Scientist: Which surface of the target, aphid proteasome assembly chaperone 3, does this nanobody cover?

Target: MEIPEKNLEVATIEYVQPKTKKFSFMSEVLGVTIYNQILCFDNCFFIVIGQDNTFSCLSVAMTQRNSTDTISSAIFSTDPDSRSESIANTLTKSLKTSIPIYVSFNANIENIGLKDVISCLINFFKSHPEIFVK

Starting nanobody: QVQLQESGGGLVQAGGSLRLSCTTSGFTFSDSTMSWFRQAPGEEREFVGAIIWEIDFIDYADSVKGRFTISRDNAKNTFYLQMNSLKTEDTAVYYCARTEGYFIGYDYDVWGQGTQVTVSS

Here is the predicted structure of the unmutated complex.
Amino acid sequence: MEIPEKNLEVATIEYVQPKTKKFSFMSEVLGVTIYNQILCFDNCFFIVIGQDNTFSCLSVAMTQRNSTDTISSAIFSTDPDSRSESIANTLTKSLKTSIPIYVSFNANIENIGLKDVISCLINFFKSHPEIFVK
Amino acid sequence: QVQLQESGGGLVQAGGSLRLSCTTSGFTFSDSTMSWFRQAPGEEREFVGAIIWEIDFIDYADSVKGRFTISRDNAKNTFYLQMNSLKTEDTAVYYCARTEGYFIGYDYDVWGQGTQVTVSS
Repeated sequence: MEIPEKNLEVATIEYVQPKTKKFSFMSEVLGVTIYNQILCFDNCFFIVIGQDNTFSCLSVAMTQRNSTDTISSAIFSTDPDSRSESIANTLTKSLKTSIPIYVSFNANIENIGLKDVISCLINFFKSHPEIFVK
Repeated sequence: QVQLQESGGGLVQAGGSLRLSCTTSGFTFSDSTMSWFRQAPGEEREFVGAIIWEIDFIDYADSVKGRFTISRDNAKNTFYLQMNSLKTEDTAVYYCARTEGYFIGYDYDVWGQGTQVTVSS
């Protein structure tokens, strides 16, 4: 990836390799194939979960430093049931992290399946621990 | 309250070995990522290696990979750095540090006081 110069006389252009890591895997939940994409930025995780390339909602969760309490917010949504926020909260608690986890959940499955979606994600993180390295 | 104490530093000839220890009296390490850093005079603090305690995942800086080994002892609540094939460029104050959770390379909330390692030619 190329980073363009920022229009200052003293600025120089330095071309660097992309720092964003991407992980992808499929899971099956209630007979539905779920595609999971994890984007690892310097200061957050961005997780897109769905059956296609739909991106209709976004929520974020994080734990306060030295606390078990999570804070979360829906950033935008066309879906009132807050499933993205629930997944973000649970992942944040399970991974014991103070960095933000953004979640976009775009699958048409019953709420009973959310536990399995979350479990597949947690298992993926723990079986691919390089995902935790900045 | 978590407190960290390093020990095991000293003077050693190039090619030699040292083992550093990091202990705590405040908490167990079970919910932490524990790291070793080092700092030579006039240099910025440099990452050496870390362990994500719960899953026993260990990552090393390239400059020490193959020469340094991180290990732990849950019963003694102790975190170790075994340093082999030491070079003069390994001379530094070595620090242990803690962050909560699973992540390496993020803000560290507890630092030890450091232990001096000096490698002579």

Colleague: It covers two neighbouring stretches of the target, Ser94 to Ile99 and Lys126 to the terminal Lys134, where helices give way to loops and lysines lie among hydrophobic residues. Structures and outcomes alike are computed, with each effect judged by a prediction model's interface score and nothing measured in a lab. Numbering runs sequentially along each chain and follows no antibody scheme.

Scientist: With the starting nanobody as the current lead, what does G105A in CDR3 do?

Colleague: The mutant is far inferior by the score. Gly105 only grazes target Lys134, yet alanine leaves the nanobody without a reliable placement. The loop may need glycine's flexibility or lack room for a methyl group.

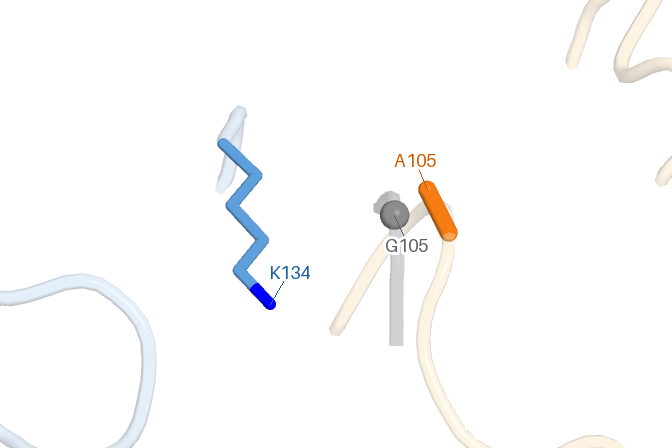
G105A is shown near target Lys134, with the old side chain gray, the new one orange and the target blue. Here and below, any dashes link polar atoms that lie close in one sampled model; the text goes by what most predictions agree on, which may be fewer bonds.

Scientist: What about F57H in CDR2 with Y106V in CDR3?

Colleague: By the score, that pair is far inferior. Phe57 rests on target Pro129 and Val133, and Tyr106 on target Ile99 and Lys134, whereas the mutant's position is uncertain. Polar histidine and short valine could each reduce the hydrophobic packing.

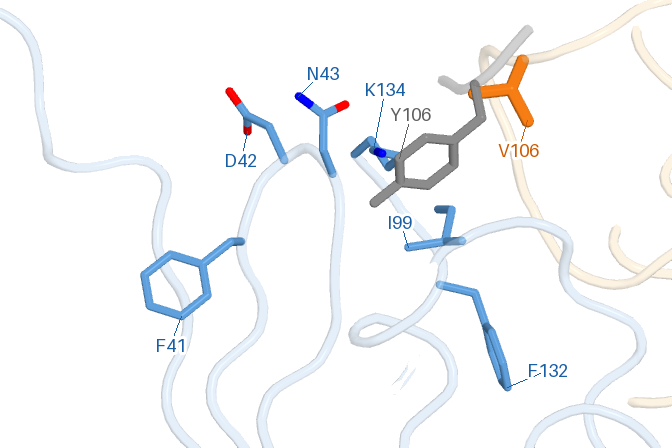
Y106V is shown with target residues including Ile99, Phe132 and Lys134.

Scientist: And I104M with D107Q, both in CDR3?

Colleague: Far inferior by the score, with no dependable pose. Ile104 forms backbone hydrogen bonds with target Phe132 and Lys134 and lies against target Val133, while Asp107 makes a salt bridge with target Arg65. Losing either the branched side chain or the charge might be responsible.

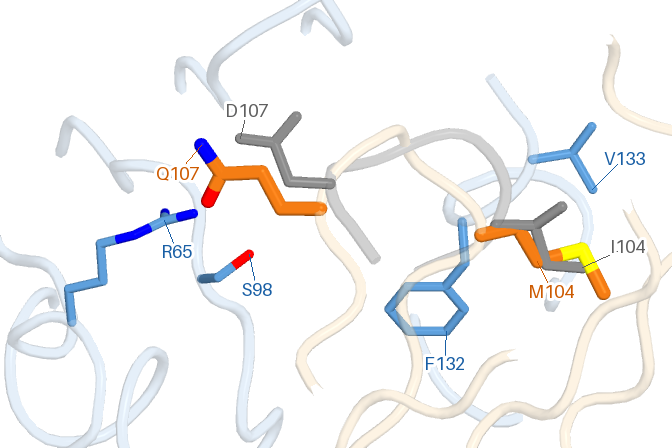
I104M and D107Q appear with target Arg65, Ser98, Phe132 and Val133.

Scientist: How does Y106F with D107N fare?

Colleague: It is far inferior by the score. Phenylalanine keeps the ring that meets target Ile99 and Lys134 but drops the hydroxyl, and asparagine removes the charge facing target Arg65. The mutant has no clear placement, and the two effects cannot be separated.

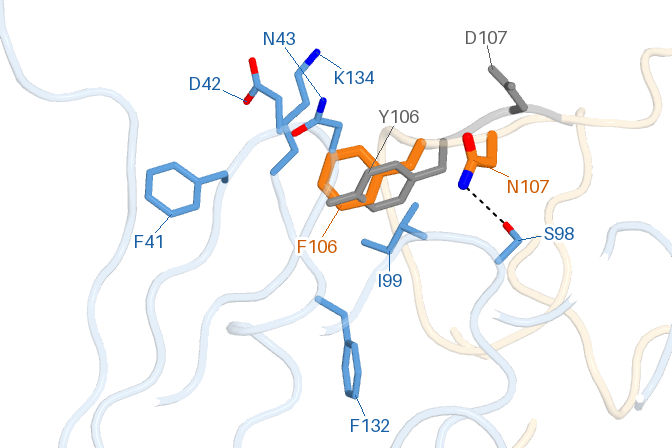
Y106F and D107N appear with target residues including Asp42, Ile99 and Lys134.

Scientist: What happens with F103V and G105K in that loop?

Colleague: The score rates this mutant far inferior, and its pose is unresolved. Valine replaces a ring lying against target Phe45, Thr97, Ile99 and Phe132. Lysine puts bulk and positive charge near target Lys134, where even alanine is poorly tolerated, so G105K alone might account for the result.

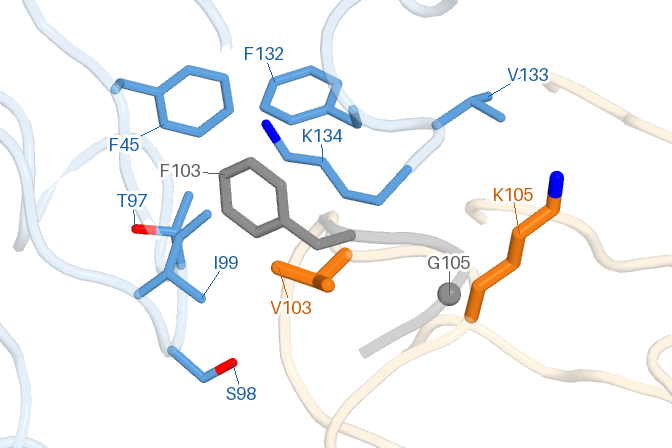
F103V and G105K are drawn with target residues including Phe45, Ile99, Phe132 and Lys134.

Scientist: And Y102L, also in CDR3?

Colleague: That substitution is far inferior by the score. Tyr102 spans both target stretches, touching their Leu95, Lys96, Lys126 and Phe132 and hydrogen bonding to Lys126. Leucine gives no trustworthy pose, plausibly because it lacks the ring's reach and breadth.

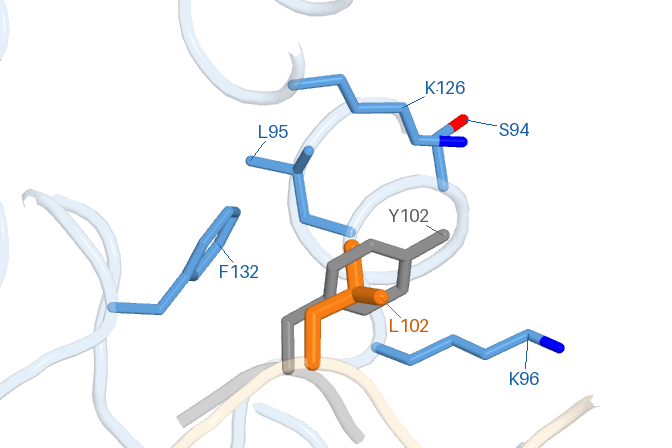
Y102L is drawn among target Ser94, Leu95, Lys96, Lys126 and Phe132.

Scientist: What comes of E100P with F103G in CDR3?

Colleague: This mutant is superior by the score and becomes the current lead. Glu100 brushes target Asn66 and Lys96, and proline similarly skims target Lys96 to Ser98. Gly103 gives up the ring's packing, retaining faint contact with target Ile99 and Phe132. Tyr102 loses its hydrogen bond to target Lys126, but nanobody Gly101 gains a backbone bond with target Lys96. Rigid proline and flexible glycine may together reshape the loop, though neither can be credited alone.

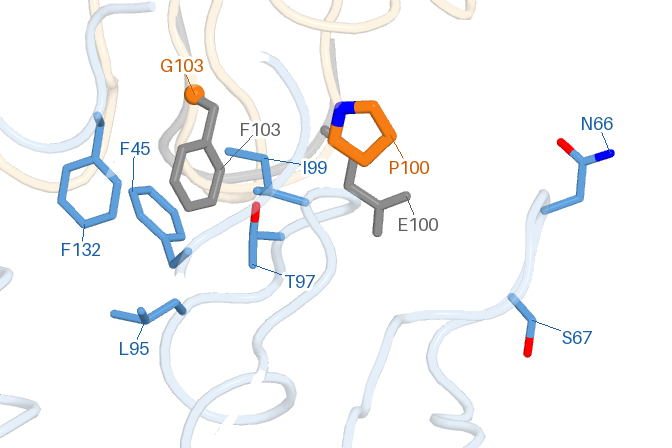
E100P and F103G are shown with target residues including Phe45, Asn66, Thr97 and Ile99.

Scientist: On that background, what do S32G and M34L in CDR1 do?

Colleague: They leave the score about level and are not kept. Neither position steadily touches the target, before or after. Elsewhere, nanobody Ile55 shifts from target Pro129 to Phe132, and the backbone bond with target Lys96 passes from Gly101 to Tyr102.

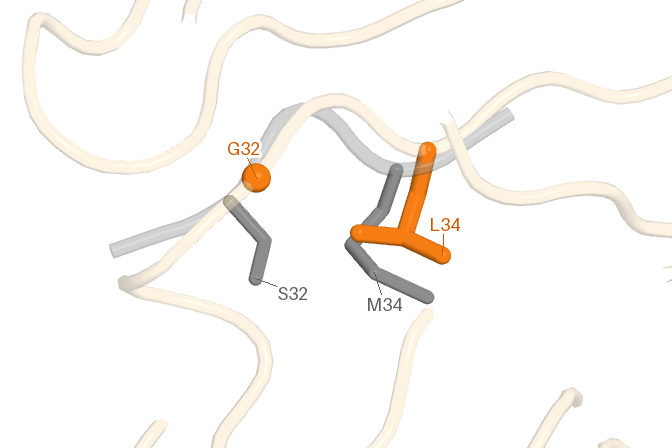
S32G and M34L are shown with no target residue close enough to draw.

Scientist: How about I104W?

Colleague: It is far inferior by the score, and cannot be placed with confidence. Isoleucine sits against target Val133 while its backbone pairs with the target's tail. Tryptophan's large ring may be the wrong shape to preserve that pairing.

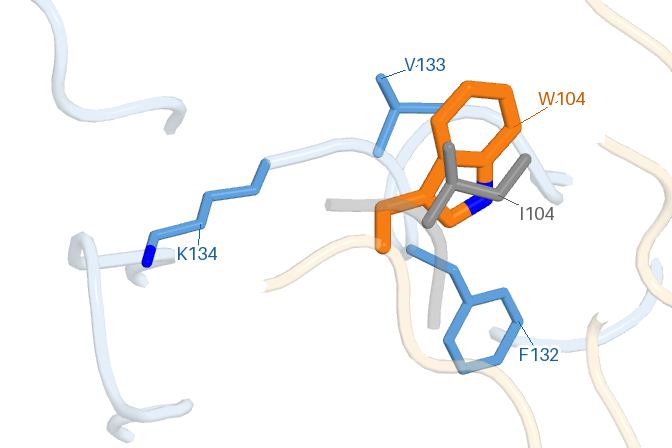
I104W is laid onto the earlier design's pose beside target Phe132, Val133 and Lys134.

Scientist: And G101L with Y106I?

Colleague: Together they are far inferior by the score, with no settled pose. Leucine could disturb Gly101's backbone bond with target Lys96, while isoleucine removes the aromatic face against target Ile99 and Lys134. Either could be the cause.

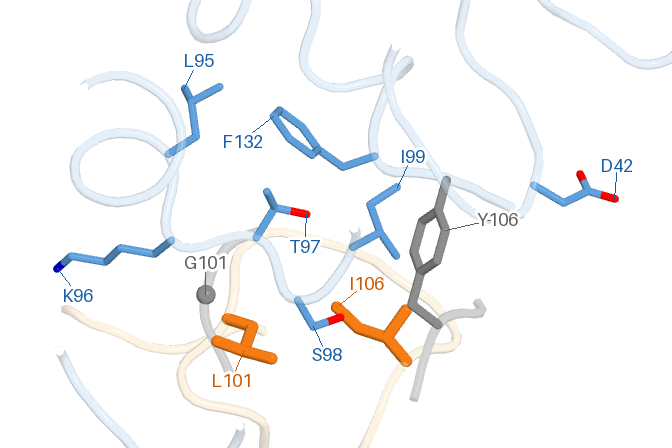
G101L and Y106I appear with target residues including Lys96, Thr97 and Ile99.

Scientist: What does I104M do by itself?

Colleague: Alone, it is far inferior by the score, and the pose is again uncertain. On this background, then, the loss needs no change at Asp107. Methionine and tryptophan are both hydrophobic, which suggests that isoleucine's branching near the backbone helps hold the extended shape that pairs with target Phe132 and Lys134.

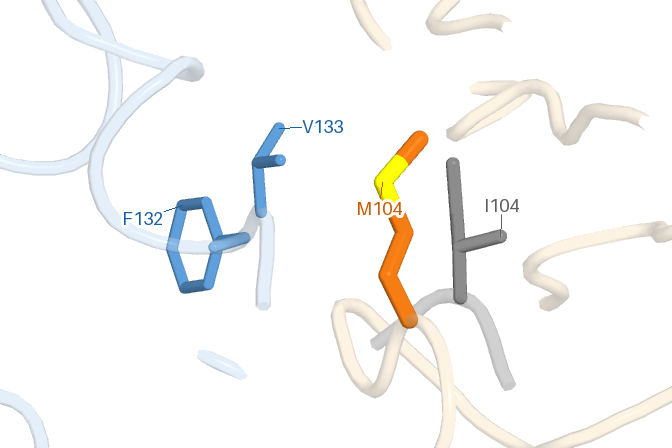
I104M appears beside target Phe132 and Val133.

Scientist: What about I55L in CDR2?

Colleague: By the score it is superior, so it joins E100P and F103G in the current lead. Ile55 leans on target Pro129, whereas leucine lies against target Lys126 and Phe132. Moving the branch outward may fit this helical surface better. Tyr102 also gains packing against target Lys96 and takes over the backbone bond from Gly101, though that same handover accompanies no gain in the CDR1 mutant.

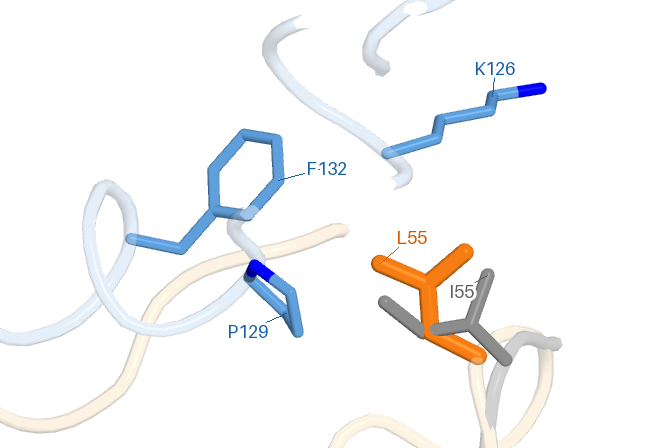
I55L is drawn with target Lys126, Pro129 and Phe132.

Scientist: How does I52W in CDR2 with G101P compare?

Colleague: That mutant is far inferior by the score and lacks a reliable pose. Ile52 sits against target Phe132, where tryptophan may be too large. Gly101 now only brushes target Lys96, but a proline there could overconstrain the loop next to Pro100.

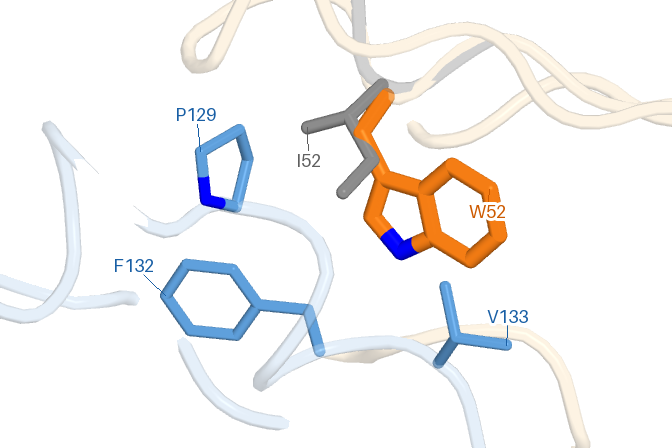
I52W is laid onto the earlier design's pose near target Pro129, Phe132 and Val133.

Scientist: And D59I in CDR2?

Colleague: It is roughly equivalent by the score, so the current lead stands. Aspartate and isoleucine both just graze target Val133, which suggests this position is too peripheral for its charge to matter much.

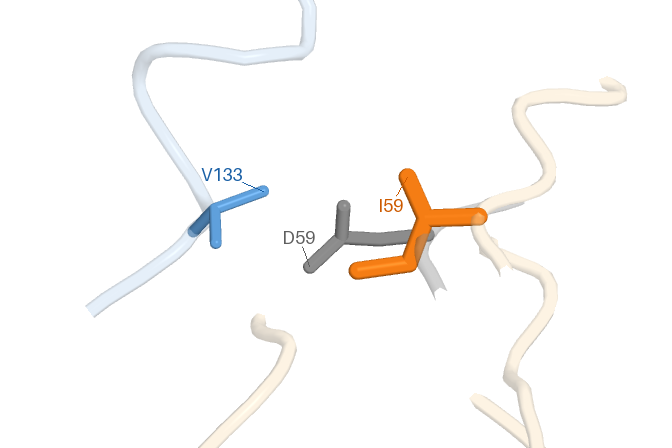
D59I is shown beside target Val133.

Scientist: What do D59S and Y102N do together?

Colleague: They are far inferior by the score, leaving the placement unclear. Asp59 hardly meets target Val133, whereas Tyr102 contacts target Leu95, Lys96, Lys126 and Phe132. Given D59I and Y102L, losing the ring to small, polar asparagine is the likelier cause, although it is not isolated here.

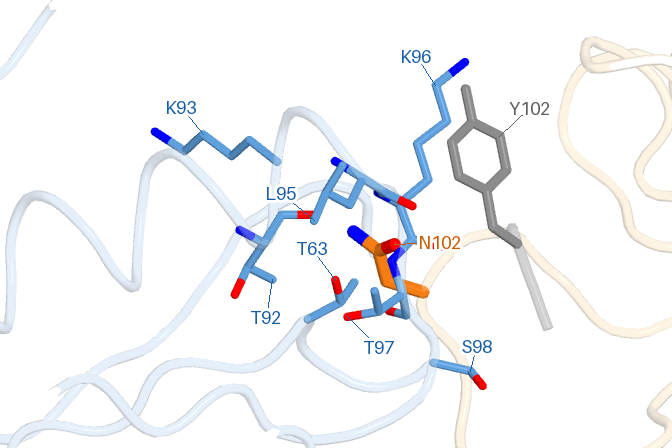
Y102N is laid onto the earlier design's pose near target residues including Leu95, Lys96 and Thr97.

Scientist: Which design ranks highest overall?

Colleague: The one carrying I55L, E100P and F103G: QVQLQESGGGLVQAGGSLRLSCTTSGFTFSDSTMSWFRQAPGEEREFVGAIIWELDFIDYADSVKGRFTISRDNAKNTFYLQMNSLKTEDTAVYYCARTPGYGIGYDYDVWGQGTQVTVSS

It is far superior to the start by the score, and its predicted interface is moderately confident.

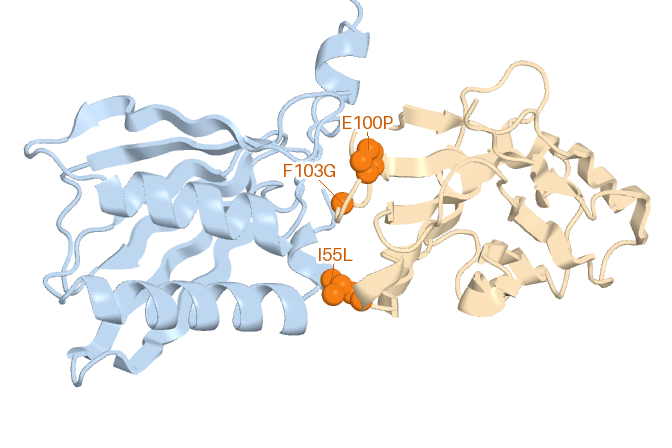
The whole final complex shows the target in pale blue and the nanobody in pale orange, with side chains that differ from the start as orange spheres.

Scientist: So what does this target want from a binder?

Colleague: The predictions favor hydrophobic cover around target Phe132 and Val133, supplied by nanobody Ile52, Leu55 and Phe57, and acidic partners for target Lys96, supplied by nanobody Asp31 and Glu54. Those acids are never varied, so their role rests on modelled salt bridges alone.

In CDR3, they favor Tyr102 bridging the two target stretches, Ile104 pairing its backbone with the target's tail, glycine at 105, and Pro100 together with Gly103. Tyr106 covers target Ile99 and Lys134.

They argue against removing the ring at 102, putting methionine or tryptophan at 104, or adding a side chain at 105. Replacing nanobody Ile52, Phe57, Gly101, Tyr106 or Asp107 also looks risky for predicted binding, though that evidence comes only from paired substitutions.